User: The target is the pyrin domain of mouse NACHT, LRR and PYD domains-containing protein 4C: MASFFSDFGLMWYLEELNKKEFMKFKEFLKQEILQLRLKQISWTEVKKASREDLANLLLKHYEEKKAWDMTFKIFQKMNRKDLMERAGREIAG

The starting design is a 64-residue minibinder: SVEEFLRFMRRFFESMKGRLKISKKRLRRMLEKLAKKYFPDLSKKEQENIVKEALKELDEVLNQ

Modelled complex:
Amino acid sequence: MASFFSDFGLMWYLEELNKKEFMKFKEFLKQEILQLRLKQISWTEVKKASREDLANLLLKHYEEKKAWDMTFKIFQKMNRKDLMERAGREIAG
Amino acid sequence: SVEEFLRFMRRFFESMKGRLKISKKRLRRMLEKLAKKYFPDLSKKEQENIVKEALKELDEVLNQ
């Protein structure tokens, strides 16, 4: 799958979150990074990030599959299984 | 390729029909950044045309 599709896709599905959901996404992301012992990214940058910035941060610091795996898991935790299923269909093909 | 990009955008917009909440202005900005990032060898005018064509695909989907 091309990086463009993932870049656009991450930006898009983060835009579907309202402001409260987007902030919760960021908190779940922090937890996921710690639990999986992934390379830390600046929490200050994450908190300040727009939806576009956060999509770029994820793809900059993690490989494409990892970024999507984390995103899917977080959507599931947020009771947004609908987004997880749509993104899986559009990305996984 | 630009053709794969536009085909993807059309398909994506069709899947989102009835649920599109993003403003056209914001979508244009996203597309401009992506065209510059993924088609940097194209001229600025060609990059602008790609964005215009993608937005045309959206308009066609909305008018179905």
């Amino acid at each position: 799958m091309a990086s463009f599709f993932s870049d656009f896709g991450l930006m898009w599905y983060l835009e579907e979150l309202n402001k409260k959901e987007f902030m919760k996404f960021k908190e779940f992301l922090k937890q996921e990074i710690l639990q999986l012992r992934l390379k830390q990214i600046s929490w200050t940058e994450v908190k300040k990030a727009s939806r576009e910035d956060l999509a770029n941060l994820l793809l900059k610091h993690y490989e494409e599959k990892k970024a999507w795996d984390m995103t899917f898991k977080i959507f599931q935790k947020m009771n947004r299984k609908d987004l997880m299923e749509r993104a899986g269909r559009e990305i996984a093909g | 390729s630009v053709e794969e990009f536009l085909r993807f955008m059309r398909r994506f917009f069709e899947s989102m029909k009835g649920r599109l909440k993003i403003s056209k202005k914001r979508l244009r900005r996203m597309l401009e950044k992506l065209a510059k990032k993924y088609f940097p060898d194209l001229s600025k005018k060609e990059q602008e045309n790609i964005v215009k064509e993608a937005l045309k695909e959206l308009d066609e989907v909305l008018n179905q």

How does it sit?

Model: Two binder helices cover a hydrophobic patch. From the first, F5, F8, M9, F12 and M16 reach the target's F4, F5, F8 and W12. From the second, M30 and L34 meet target F8 and M11, while R26, K33 and K37 form salt bridges with target E15, E52 and D7. All structures and effects on binding here are computed predictions, not measurements.

User: What does R19Y+K33H+L34N+Y38H do? Binder R19, in a loop, lies near target R86. On the second helix, K33 pairs with target E52, L34 touches target F4, D7, F8 and M11, and Y38 hydrogen-bonds to target S3 and D7.

Model: Predicted binding is stronger, and this becomes the working design. Y19 rests against target R86, H33 against M11, and N34 against D7 and F8, while H38 keeps the hydrogen bond to D7. Removing a positive charge beside target R86 may help, though no change is isolated.

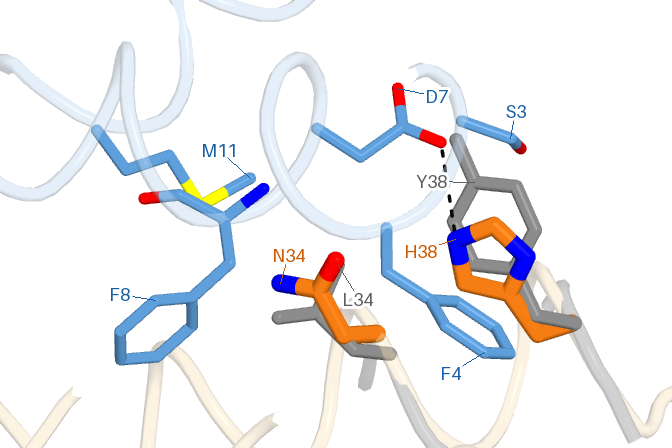
Y38H and L34N beside target S3, F4, D7, F8 and M11, with old side chains gray, new ones orange and target residues blue. The close-ups each come from a single predicted structure, whose polar contacts are dashed; only those that persist from model to model count as bonds in the text.

User: And S15Y+I22L+H38F? Binder S15 hydrogen-bonds to target E90, loop residue I22 touches target W12 and E15, and H38 meets target F4 and D7.

Model: It ranks far lower, with no reliable placement. Phenylalanine cannot hydrogen-bond to target D7, which is one possible cause.

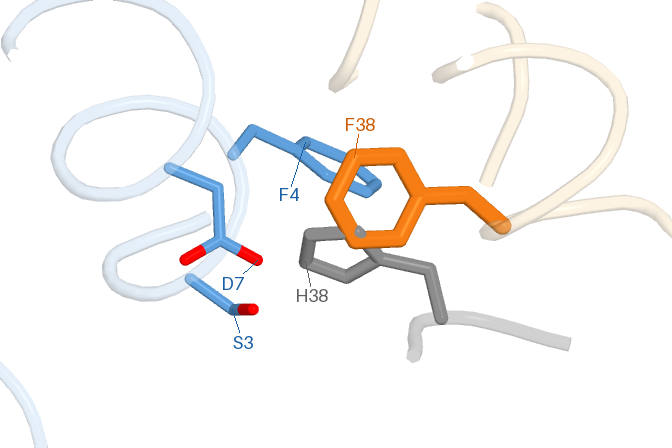
H38F beside target S3, F4 and D7.

User: What about Y19R+M30Y+L31M? Binder Y19 touches target R86. On the second helix, M30 contacts target F8, M11, W12 and E52, and L31 contacts target F8.

Model: The modelled interaction gets much weaker, and the binder's position is uncertain. A rigid tyrosine may not fit where flexible methionine does, and arginine could restore the repulsion.

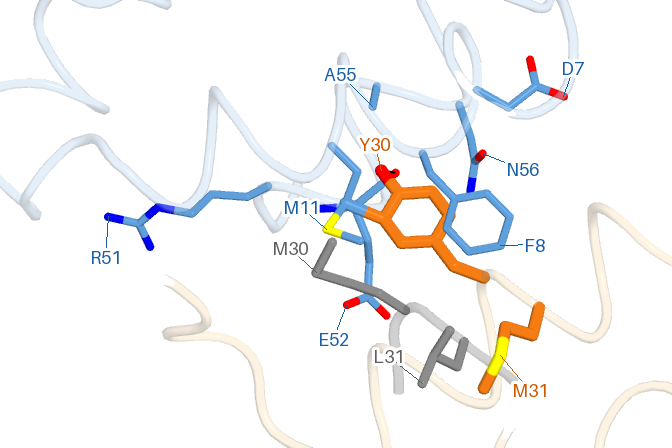
M30Y and L31M near target F8, M11 and E52.

User: How does Y19R+E32I+H38Y fare? Binder Y19 meets target R86 and H38 meets target F4 and D7, while second-helix E32 has no lasting partner.

Model: Predicted binding is greatly reduced, leaving no trustworthy contacts to explain why. Two changes restore starting residues, so their replacements may matter.

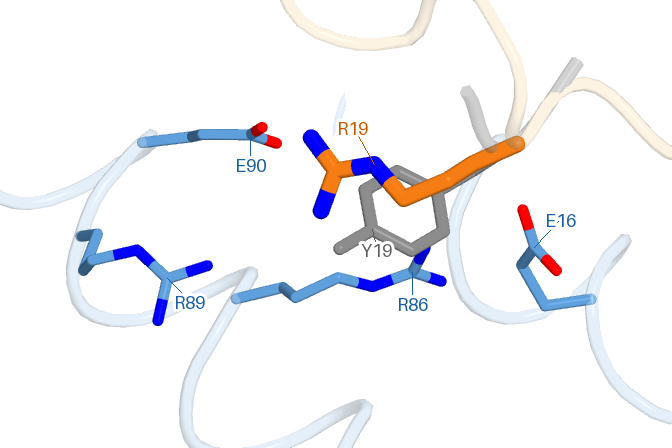
Y19R near target E16, R86 and E90.

User: And M9E+N34M+K37Y? Binder M9 touches target F8, N34 touches target D7 and F8, and K37 pairs with target D7.

Model: This trial ranks far below the working design and yields no dependable arrangement. Placing a charge against an aromatic ring and removing a salt bridge could both be costly.

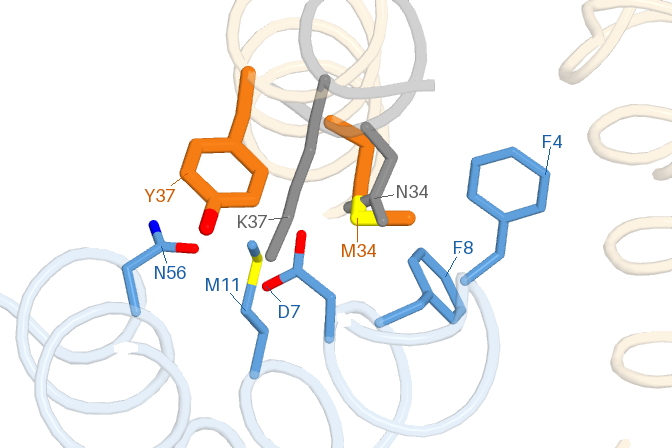
N34M and K37Y near target D7, F8 and M11.

User: What happens with F8M+F12R+M16Y on the first helix? Binder F8 and F12 together cover target F4, F5, F8 and W12, and M16 touches target W12 and E90.

Model: Predicted binding is much weaker, and the docking is unclear. Losing both rings, with a charge replacing one, probably disrupts the hydrophobic centre of the interface.

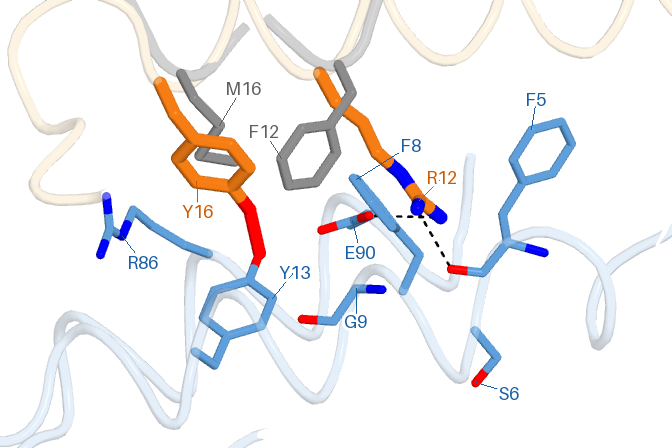
F12R and M16Y near target F5, F8, Y13 and E90.

User: How about M16Q+Y19R+N34L? Binder M16 contacts target W12 and E90, Y19 contacts target R86, and N34 contacts target D7 and F8.

Model: It ranks lower. Q16 hydrogen-bonds to target R86 and E90, and L34 regains target F4 and M11. However, R19 again brings like charges together, and binder L27 and L31 lose touch with target F8. Those costs may outweigh the new bonds.

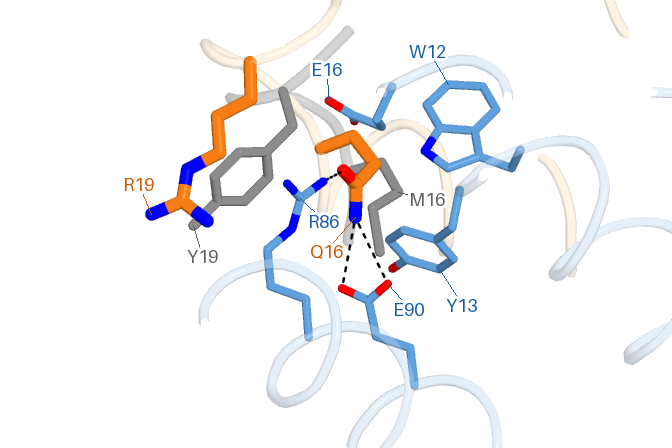
M16Q and Y19R near target W12, R86 and E90.

User: And Y19R+M30Y+N34L? Binder Y19 lies against target R86, M30 against target F8, M11, W12 and E52, and N34 against target D7 and F8.

Model: Predicted binding is sharply reduced, with no convincing fit. The previous trial shares Y19R+N34L and still docks, which casts suspicion on M30Y.

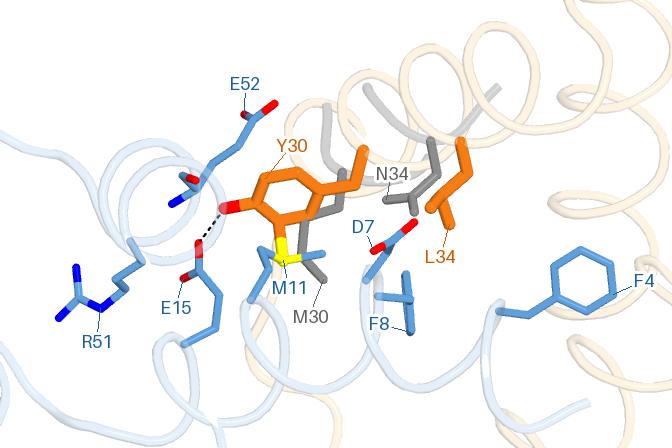
M30Y and N34L near target D7, F8, M11 and E52.

User: What does M30L+H33K+H38Y do? Binder M30 fills that same site, H33 touches target M11, and H38 meets target F4 and D7.

Model: The modelled interaction gets far weaker, and its geometry is unresolved. K33 and Y38 both fit the starting design, so branched leucine may be a poor substitute for M30, though it is not tested alone.

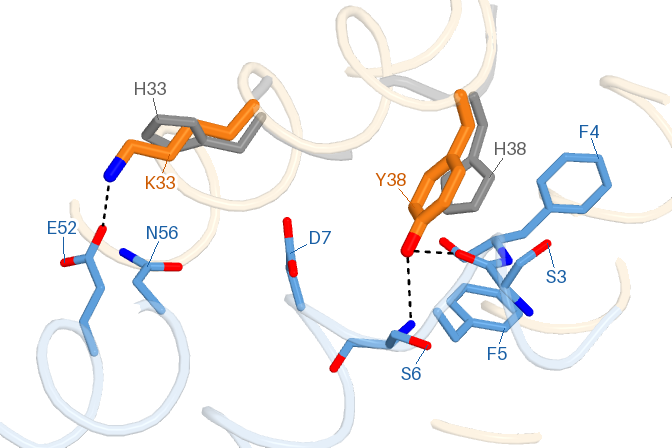
H38Y and H33K near target F4, D7 and E52, with the old binder laid onto the new pose.

User: And F12I+S15R+H38Y? Binder F12 touches target F5, F8 and W12, while S15 and H38 hydrogen-bond to target E90 and D7 respectively.

Model: It ranks much lower and cannot be placed with confidence, so the working design stays. Losing the ring of F12 is a plausible cause, but the changes cannot be separated.

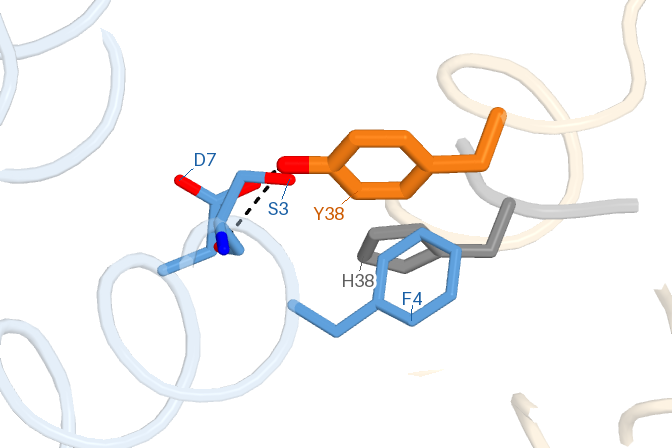
H38Y beside target S3, F4 and D7.

User: What about M9L+M16Q+D41E? Binder M9 touches target F8, M16 touches target W12 and E90, and loop residue D41 makes no consistent contact.

Model: Predicted binding is improved, and all three changes carry forward. L9 stays against target F8, Q16 hydrogen-bonds to target W12, Y13 and R86, and E41 has no regular partner. Binder F13 also reaches target F8 and W12. Glutamine may suit this polar rim, although its earlier appearance in a lower-ranking design suggests that context matters.

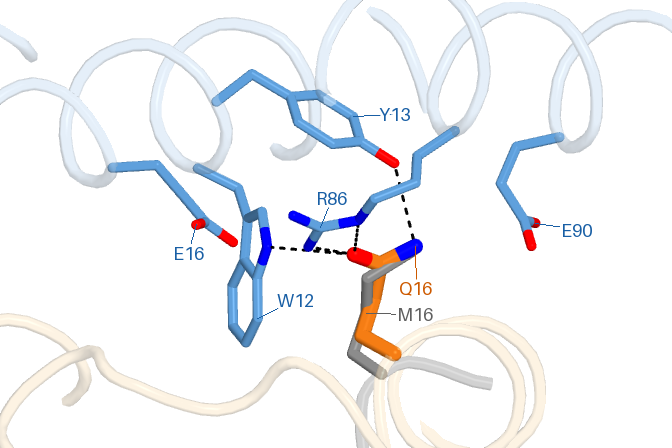
M16Q near target W12, Y13 and R86.

User: And L58Y alone? Binder L58, on the third helix, has no stable contact with the target.

Model: It ranks higher and joins the working design. Y58 only grazes target W12, so the contacts do not explain the gain.

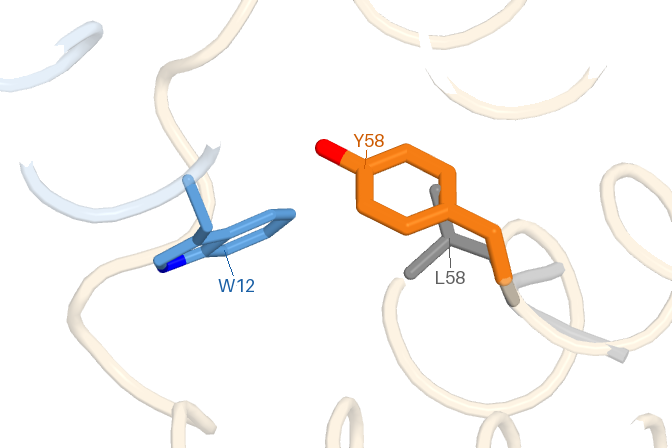
L58Y near target W12.

User: How does F8L+Y19W+H38Y fare? Binder F8 contacts target F4, F5 and F8, Y19 contacts target R86, and H38 hydrogen-bonds to target D7.

Model: Predicted binding is far weaker, so these changes are dropped. L8 touches target M1, F4 and F5 but misses F8, and W19 still meets target R86. Y38 bonds to the backbone of target S3 and F4 instead of to D7. The smaller residue at 8 and larger one at 38 may shift the aromatic packing.

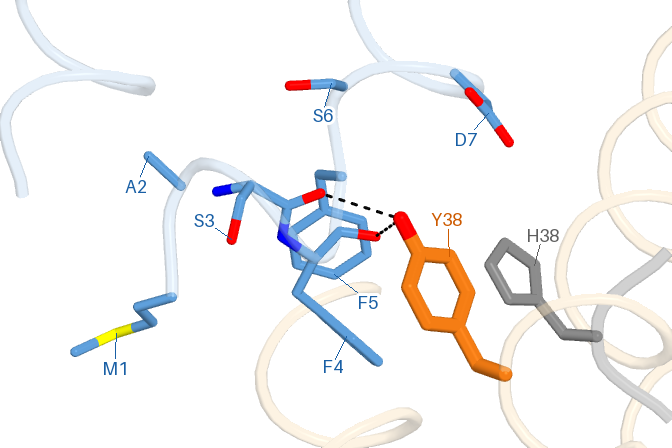
H38Y near target S3, F4, F5 and D7.

User: And E3L+S15R+E32R? Binder S15 hydrogen-bonds to target E90, while E3 and E32, on the first and second helices, lack regular target partners.

Model: The modelled interaction gets slightly stronger, making this the working design. R15 forms a salt bridge with target E90, L3 and R32 stay off the interface, and Q16 loses its hydrogen bond to target W12. The charge pair may supply the small gain, and S15R now looks less likely to explain the earlier drop with F12I+S15R+H38Y.

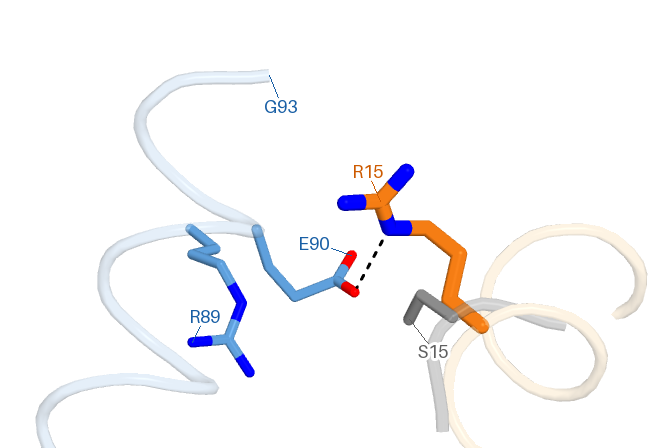
S15R near target R89, E90 and G93.

User: Which design ranks highest overall, and what does this target want?

Model: The current working design, which ranks far above the start and has a confidently predicted interface: SVLEFLRFLRRFFERQKGYLKISKKRLRRMLRHNAKKHFPELSKKEQENIVKEALKEYDEVLNQ

It carries E3L+M9L+S15R+M16Q+R19Y+E32R+K33H+L34N+Y38H+D41E+L58Y.

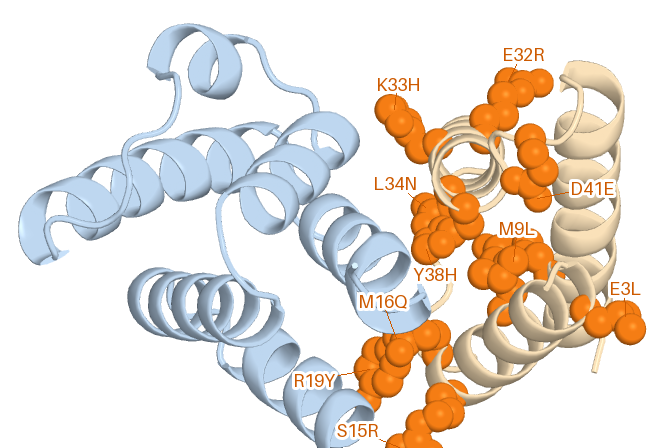
The final complex, with the target pale blue, the binder pale orange and side chains that differ from the start as orange spheres.

The predictions favor a hydrophobic centre over target F4, F5, F8, M11 and W12: phenylalanines at binder positions 5, 8, 12 and 13, leucine at 9 and flexible methionine at 30. Around it, they favor complementary charges, with binder R15, R26, R29 and K37 facing target E90, E15, E52 and D7. Hydrogen bonds complete the rim, from binder Q16 to target Y13 and R86, N34 to the backbone of target F8, and H38 to target D7. Uncharged binder Y19 suits target R86.

Designs rank lower when they remove the rings at binder 8 or 12, put a charge at 9, replace M30, enlarge H38 or return arginine to 19. Only the favorable L58Y is tested alone, so the other preferences remain inferences.